Interviewer: The target is a putative bacterial gamma-glutamylcyclotransferase: MNKLFVYGTLVPGRANEHWLKNIGGTFTPATLYGVLIADGWGAAQGYPAILPCEPDSGVGEAVAGVVFASDELPAHWRALDDFEGEGYERIKVRVRLDDGTLDEAWVYALRVDDERRAKLLAGELD

The starting nanobody, numbered sequentially along its chain, is: QVQLVESGGGLVQVGGSLRLSCVVSGSVFSLGIMGWYRQAPGKRREMVADILPDDSTLYAGSVKGRFTISRDNAKKTSYLQMNNVKPEDTGVYYCRLHNFNLYWGQGTQVTVSS

In silico complex, binder last:
């Protein structure tokens, strides 16, 4: 799967747009549901991190972003993973395109242990 | 220069109804995702409802079936219809616009009285 959902500084028009523009591909507006987490590192310098969740879970929110699609992505995953760092993990998610179509993509989500994940998805932490 | 202005808040009796409005002023790239959040005293701000570009909607479990989000794109306005309100619905209600940028309104108070 050669698709990446981005919602932060990698989005076109943001500080790090050049990463994906230099790879080359297509950008399609999309929505991902998740809990946005204000982390000290992320909040100070960028956009909150996300923990994806199901739309009907009773928690989370709709997050606007874009799906970047490119057959060249496999050559760049290592560099993108290094850019995002160890605080994030690349996972598969379902996203909703603006026309209502569902698609699959990778996303960089907040890396947390199981206990913290459960608390955050239950709405117990900031 | 983008501003979100909420209106329609106030005092409402348990079981009653209230309609909130949010007007977007200024130039925006798109109306994107519009939504409503609320914050009760001593609690964190929580999502109440979102409406997506294709007009699909999502609701917090605590308001599903009682609240309805809608919008009028020509007026750049979103609405939250609050029906059968409960004491736990008391709080400051914020409208939100997410179009790759996040915009928040200043909030409007809703107080549910017995």
């Amino acid at each position: 799967m050669n698709k990446l959902f981005v919602y932060g500084t990698l989005v076109p028009g943001r500080a790090n747009e050049h990463w994906l523009k230099n790879i080359g591909g297509t950008f399609t507006p999309a929505t991902l549901y998740g809990v946005l987490i204000a982390d000290g590192w992320g909040a100070a310098q960028g956009y909150p991190a996300i923990l994806p969740c199901e739309p009907d879970s009773g928690v989370g929110e709709a997050v606007a972003g874009v799906v970047f699609a490119s057959d060249e992505l496999p050559a760049h995953w290592r560099a993108l993973d290094d850019f995002e760092g160890e605080g994030y993990e690349r996972i598969k998610v379902r996203v909703r395109l603006d026309d209502g179509t569902l698609d699959e993509a990778w996303v960089y989500a907040l890396r947390v242990d199981d206990e913290r994940r459960a608390k955050l998805l239950a709405g117990e932490l900031d | 220069q983008v501003q979100l202005v909420e209106s329609g808040g106030g005092l409402v009796q348990v079981g009653g109804s209230l309609r909130l409005s949010c007007v977007v002023s200024g130039s925006v790239f798109s109306l994107g995702i519009m939504g409503w959040y609320r914050q009760a005293p001593g609690k964190r701000r929580e999502m109440v409802a979102d409406i997506l570009p294709d007009d699909s909607t999502l609701y917090a479990g605590s308001v599903k079936g009682r609240f309805t989000i809608s919008r009028d794109n020509a007026k750049k306005t979103s609405y939250l219809q609050m029906n059968n309100v409960k004491p736990e619905d008391t709080g400051v209600y914020y409208c939100r616009l997410h179009n790759f940028n996040l915009y928040w309104g200043q909030g409007t108070q809703v107080t549910v009285s017995s």

Designer: Every structure and change in binding here is predicted, not measured.

Interviewer: Tell me whether M34L/S56H/F100I leaves binding better or worse than in the starting design.

Designer: Better, by prediction, so this becomes the incumbent. In CDR1, neither Met34 nor Leu34 holds a steady contact. In CDR2, His56 rests against target Arg96, which serine only grazed. In CDR3, Ile100 keeps phenylalanine's contact with target Gly65 and backbone hydrogen bond to Arg14, trading Ala64 and Val66 for Val11. Binder Arg44 loses its hydrogen bond to target Gly123. The credit can't be divided here.

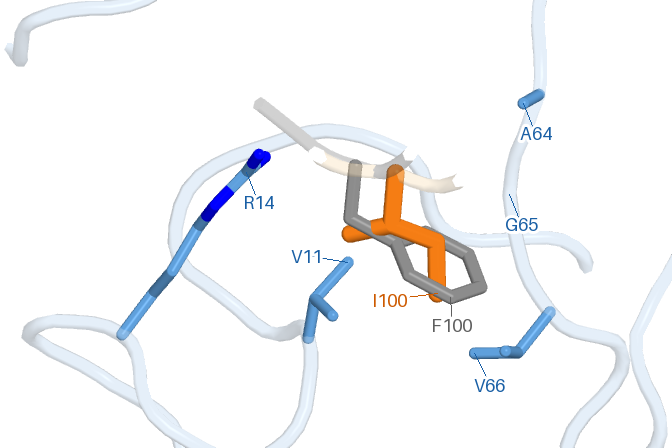
F100I beside target Val11, Arg14, Ala64, Gly65 and Val66, with the old side chain gray, the new one orange and target residues blue. Each close-up shows one of several predicted models, with close polar atoms joined by dashes; the text counts only contacts that most of the models share.

Interviewer: True or false: relative to the incumbent, H98N would favor binding.

Designer: True in the model, and it carries forward. This CDR3 histidine touched target Val63 and Ala64; asparagine touches only Ala64. Elsewhere, binder Met47 meets target Glu61, Ile100 reaches Ala64, and binder Gly61 forms a backbone hydrogen bond with target Gly58. A smaller residue may let the surfaces settle together.

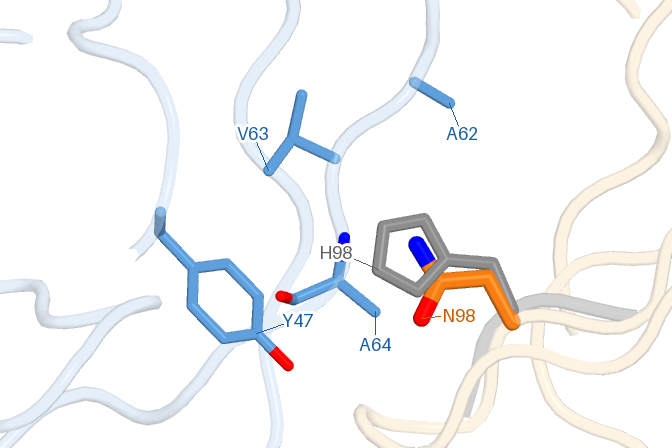
H98N with target Tyr47, Ala62, Val63 and Ala64.

Interviewer: How's binding affected by N101F?

Designer: Very negatively, the prediction says. Asn101 in CDR3 brushed target Arg14. Phenylalanine finds no lasting contact, and neighboring Ile100 loses its backbone hydrogen bond to Arg14. The ring probably unsettles the loop, so Asn101 stays.

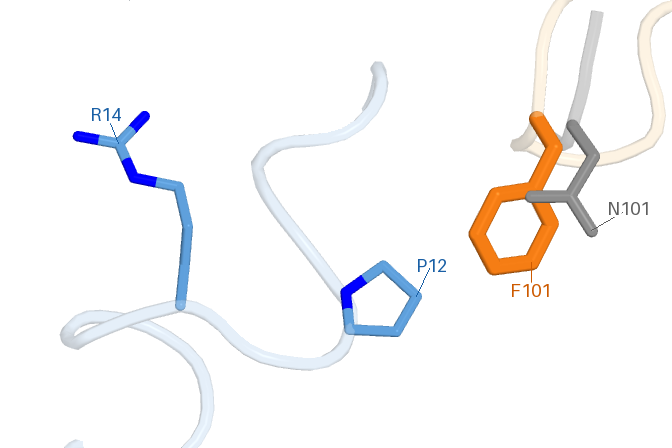
N101F near target Pro12 and Arg14.

Interviewer: Is I33Y expected to enhance or reduce affinity?

Designer: To reduce it sharply. Ile33 in CDR1 sits against target Thr31, Ala62 and Ala64, and with tyrosine the binder has no reliable placement. Those small strand residues may leave no room for a ring.

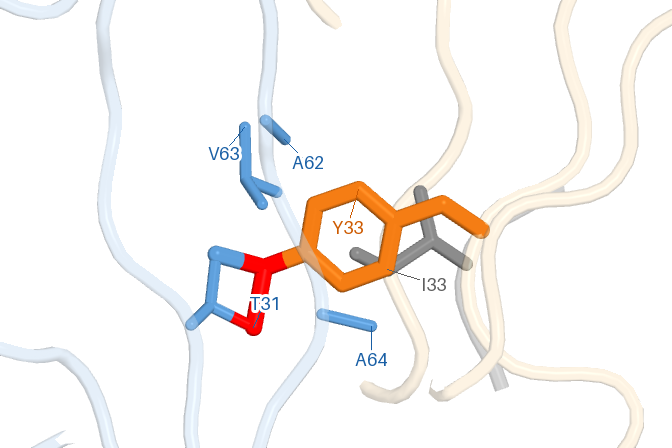
I33Y with target Thr31, Ala62, Val63 and Ala64.

Interviewer: Does the H56S variant bind more tightly or more loosely than the incumbent?

Designer: Neither; it's predicted to bind about as well, and His56 stays. Reverting to serine leaves only a glancing touch on target Arg96, which suggests that histidine's closer contact adds little.

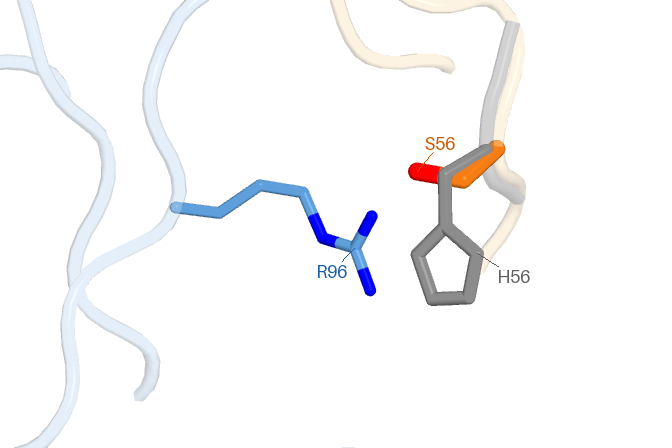
H56S beside target Arg96.

Interviewer: Does D54N leave binding better or worse?

Designer: Far worse, as computed. Asp54 in CDR2 forms a salt bridge with target Arg96. Asparagine, similar in size but neutral, still touches target Gly100 but loses the bridge. The backbone bond to target Gly58 also goes, although binder Asn101 gains a hydrogen bond to Arg14. The negative charge appears essential.

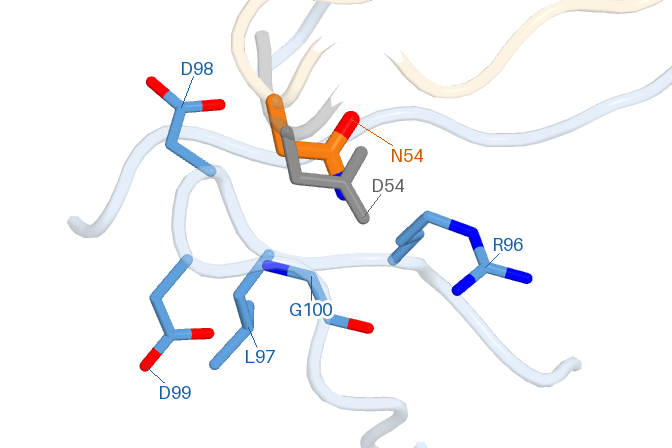
D54N with target Arg96, Leu97, Asp98, Asp99 and Gly100.

Interviewer: True or false: D50F/L52F/L58I would favor binding.

Designer: False; it's predicted to disfavor binding strongly. In the incumbent's CDR2, Asp50 hydrogen-bonds to the backbone of target Ala62, Leu52 touches Thr31 and Arg96, and Leu58 touches Tyr33 and Pro55. The variant has no dependable binding position. Adding rings while removing a polar contact could explain that, but no single substitution can be blamed.

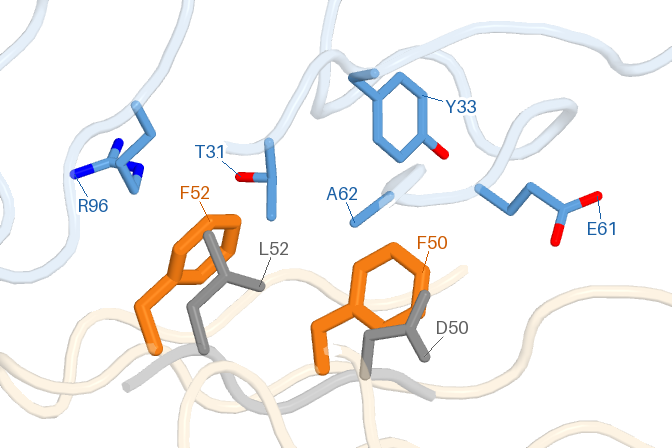
L52F and D50F with target Thr31, Tyr33, Glu61, Ala62 and Arg96.

Interviewer: What does I100V do to binding?

Designer: It's predicted to weaken it, so Ile100 stays. Valine keeps the backbone bond to target Arg14 and the contacts with Ala64 and Gly65, and even touches Val11. The contacts don't explain the loss; perhaps the shorter side chain buries less surface.

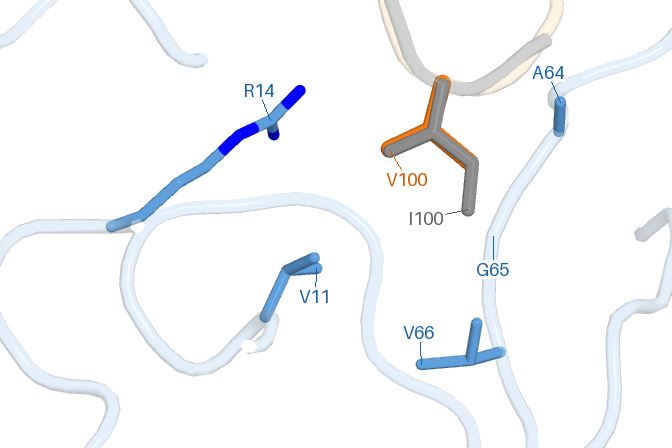
I100V with target Val11, Arg14, Ala64, Gly65 and Val66.

Interviewer: Is I33M expected to be affinity-enhancing or affinity-reducing?

Designer: Strongly reducing, in the model. Methionine touches target Thr31, Ala62 and Ala64, just as isoleucine does, so the partners give no explanation. A long, flexible chain may fit this strand surface less snugly than a compact, branched one.

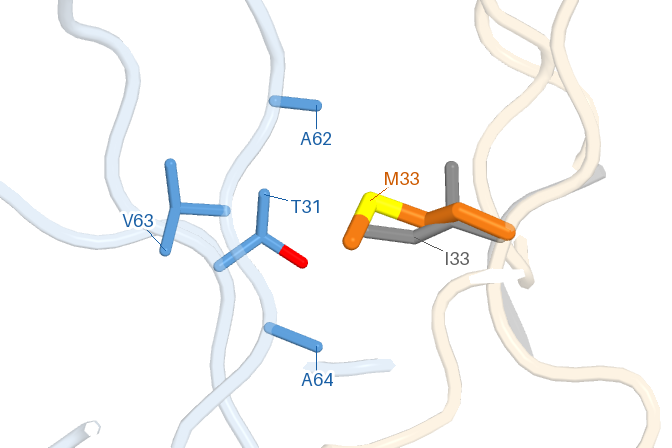
I33M with target Thr31, Ala62, Val63 and Ala64.

Interviewer: With N98F, is binding tighter or looser than the incumbent's?

Designer: It's predicted to be much looser. Asn98 lies against target Ala64, whereas phenylalanine leaves the binder's placement uncertain. With asparagine also outperforming histidine, I infer that this spot suits something small and polar.

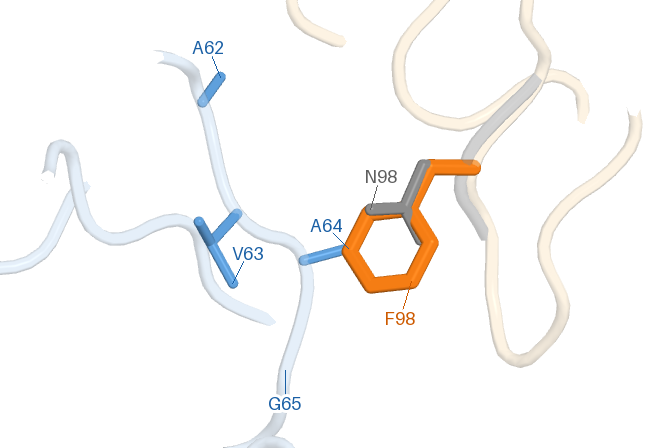
N98F, laid onto the earlier design's pose, with target Ala62, Val63, Ala64 and Gly65.

Interviewer: Tell me whether I33L makes binding better or worse.

Designer: Far worse, by prediction. Leucine retains target Thr31, Ala62 and Ala64, but binder Ile100 loses touch with Ala64. Leucine and isoleucine are isomers, so shape seems decisive. Isoleucine branches right beside the backbone, unlike leucine, methionine or tyrosine, and it remains in place.

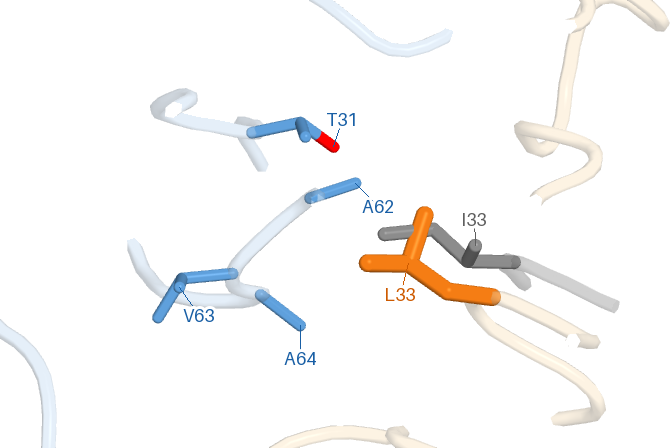
I33L with target Thr31, Ala62, Val63 and Ala64.

Interviewer: True or false: L52S would favor binding.

Designer: False; modelled binding falls steeply. Leu52 lies against target Thr31 and Arg96, and with serine no trustworthy arrangement emerges. Serine is probably too small and polar to replace that hydrophobic support.

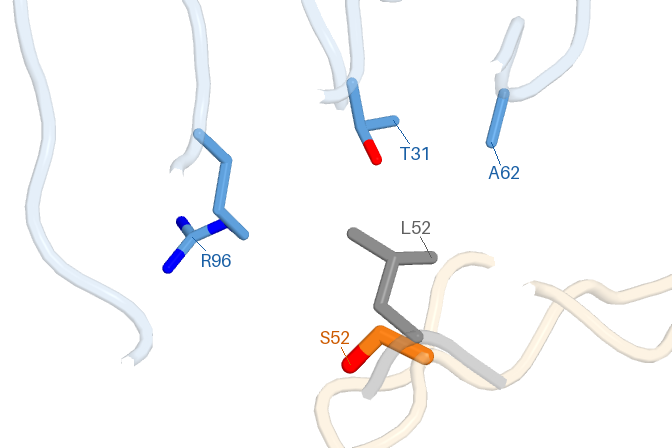
L52S with target Thr31, Ala62 and Arg96.

Interviewer: How's binding affected by F29S?

Designer: Positively, in the prediction, giving a new incumbent. Neither residue at this CDR1 position makes steady contact with the target, so contacts can't explain the gain. An indirect effect on loop shape is possible.

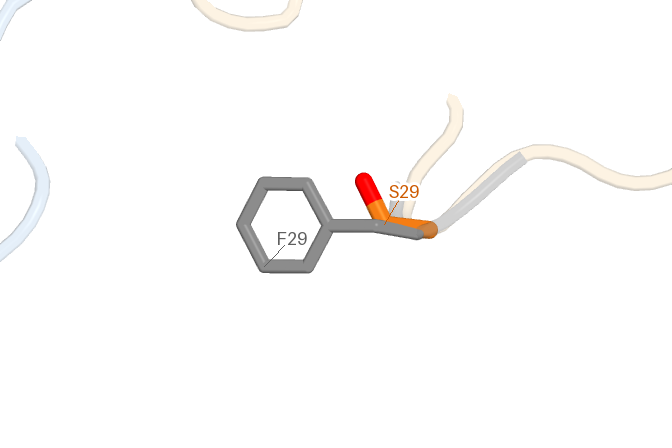
F29S, with no target residue close enough to be drawn.

Interviewer: Is H56I expected to raise or lower affinity?

Designer: To lower it, so His56 stays. Isoleucine still touches target Arg96, and binder Asp54 adds packing there, so lost contact isn't the reason. Since histidine and serine perform alike, a polar residue may simply suit the arginine's surroundings better.

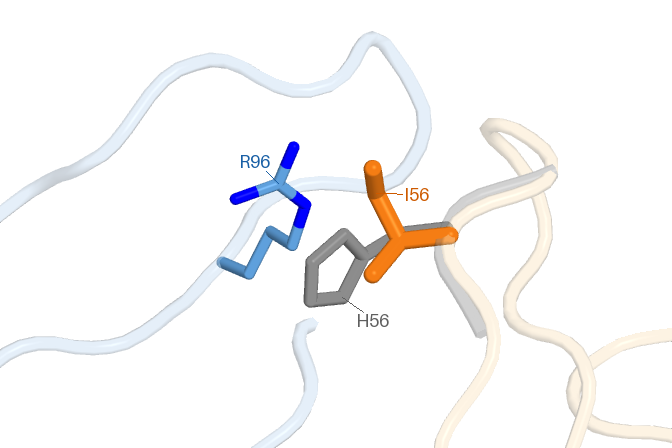
H56I beside target Arg96.

Interviewer: Does the L58V variant bind more tightly or more loosely?

Designer: More tightly, as modelled, and it's kept. Valine retains leucine's contacts with target Tyr33 and Pro55 while its neighbors rearrange. Binder Asp50 moves its hydrogen bond from the Ala62 backbone to target Tyr33, and framework Tyr37 moves its own from Glu61 to that backbone. Binder Arg96 gains packing against Glu61 as Met47 loses it. The shorter side chain may make room for this network.

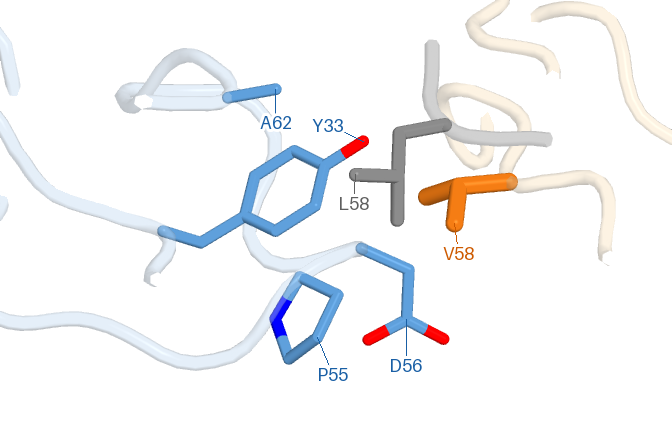
L58V with target Tyr33, Pro55, Asp56 and Ala62.

Interviewer: Does I100L leave binding better or worse than the incumbent's?

Designer: Better, by prediction, and it's adopted. Leucine keeps target Ala64, Gly65 and the backbone bond to Arg14, but gives up Val11. Binder Leu52 also loses touch with target Arg96, and Asn101 loses a hydrogen bond to Arg14. These losses don't explain a gain; leucine's shape may just fit better.

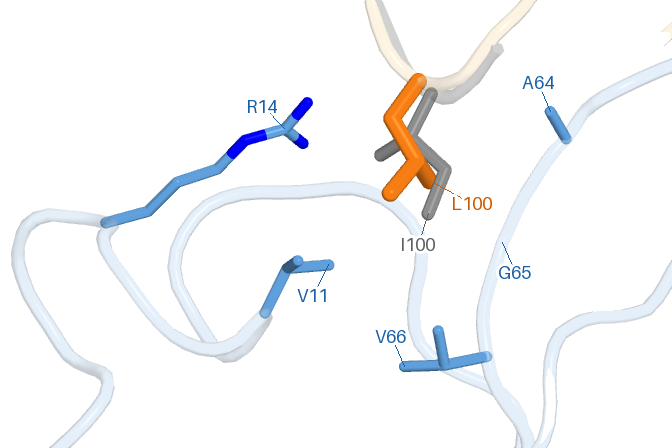
I100L with target Val11, Arg14, Ala64, Gly65 and Val66.

Interviewer: Which design is best overall?

Designer: The one carrying F29S/M34L/S56H/L58V/H98N/F100L, predicted to bind far better than the start, with a confidently modelled interface: QVQLVESGGGLVQVGGSLRLSCVVSGSVSSLGILGWYRQAPGKRREMVADILPDDHTVYAGSVKGRFTISRDNAKKTSYLQMNNVKPEDTGVYYCRLNNLNLYWGQGTQVTVSS

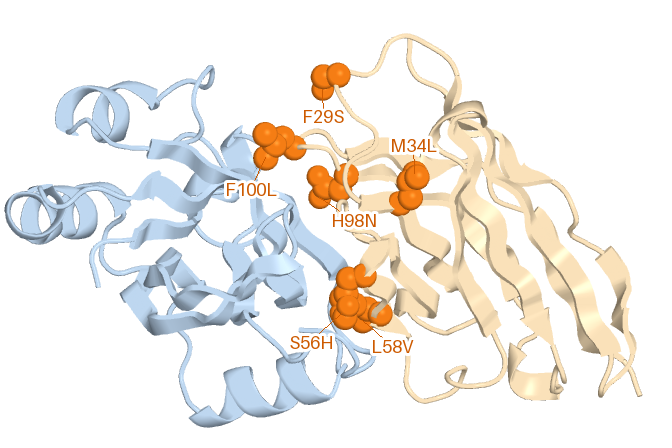
The final complex, with the target pale blue, the binder pale orange and side chains that differ from the start as orange spheres.

Interviewer: What does this target want from a binder?

Designer: The predictions favor a close fit along the target strand from Glu61 to Gly65. That means isoleucine at binder position 33, a small polar asparagine at 98, and leucine at 100, whose backbone bonds to target Arg14.

They also favor complementary charges: binder Asp54 with target Arg96, and binder Arg96 with target Glu61, though only the former is tested by substitution. Binder Tyr37, Arg44 and Asp50 add hydrogen bonds to target Ala62, Gly123 and Tyr33, respectively. Hydrophobic support comes from Leu52 against target Thr31 and compact Val58 against target Tyr33 and Pro55. Binder position 56 takes histidine or serine, and serine is preferred at 29 despite making no steady contact.

The predictions argue against bulky aromatics at binder positions 33, 98 and 101, leucine or methionine at 33, a neutral residue at 54, serine at 52, isoleucine at 56 and valine at 100.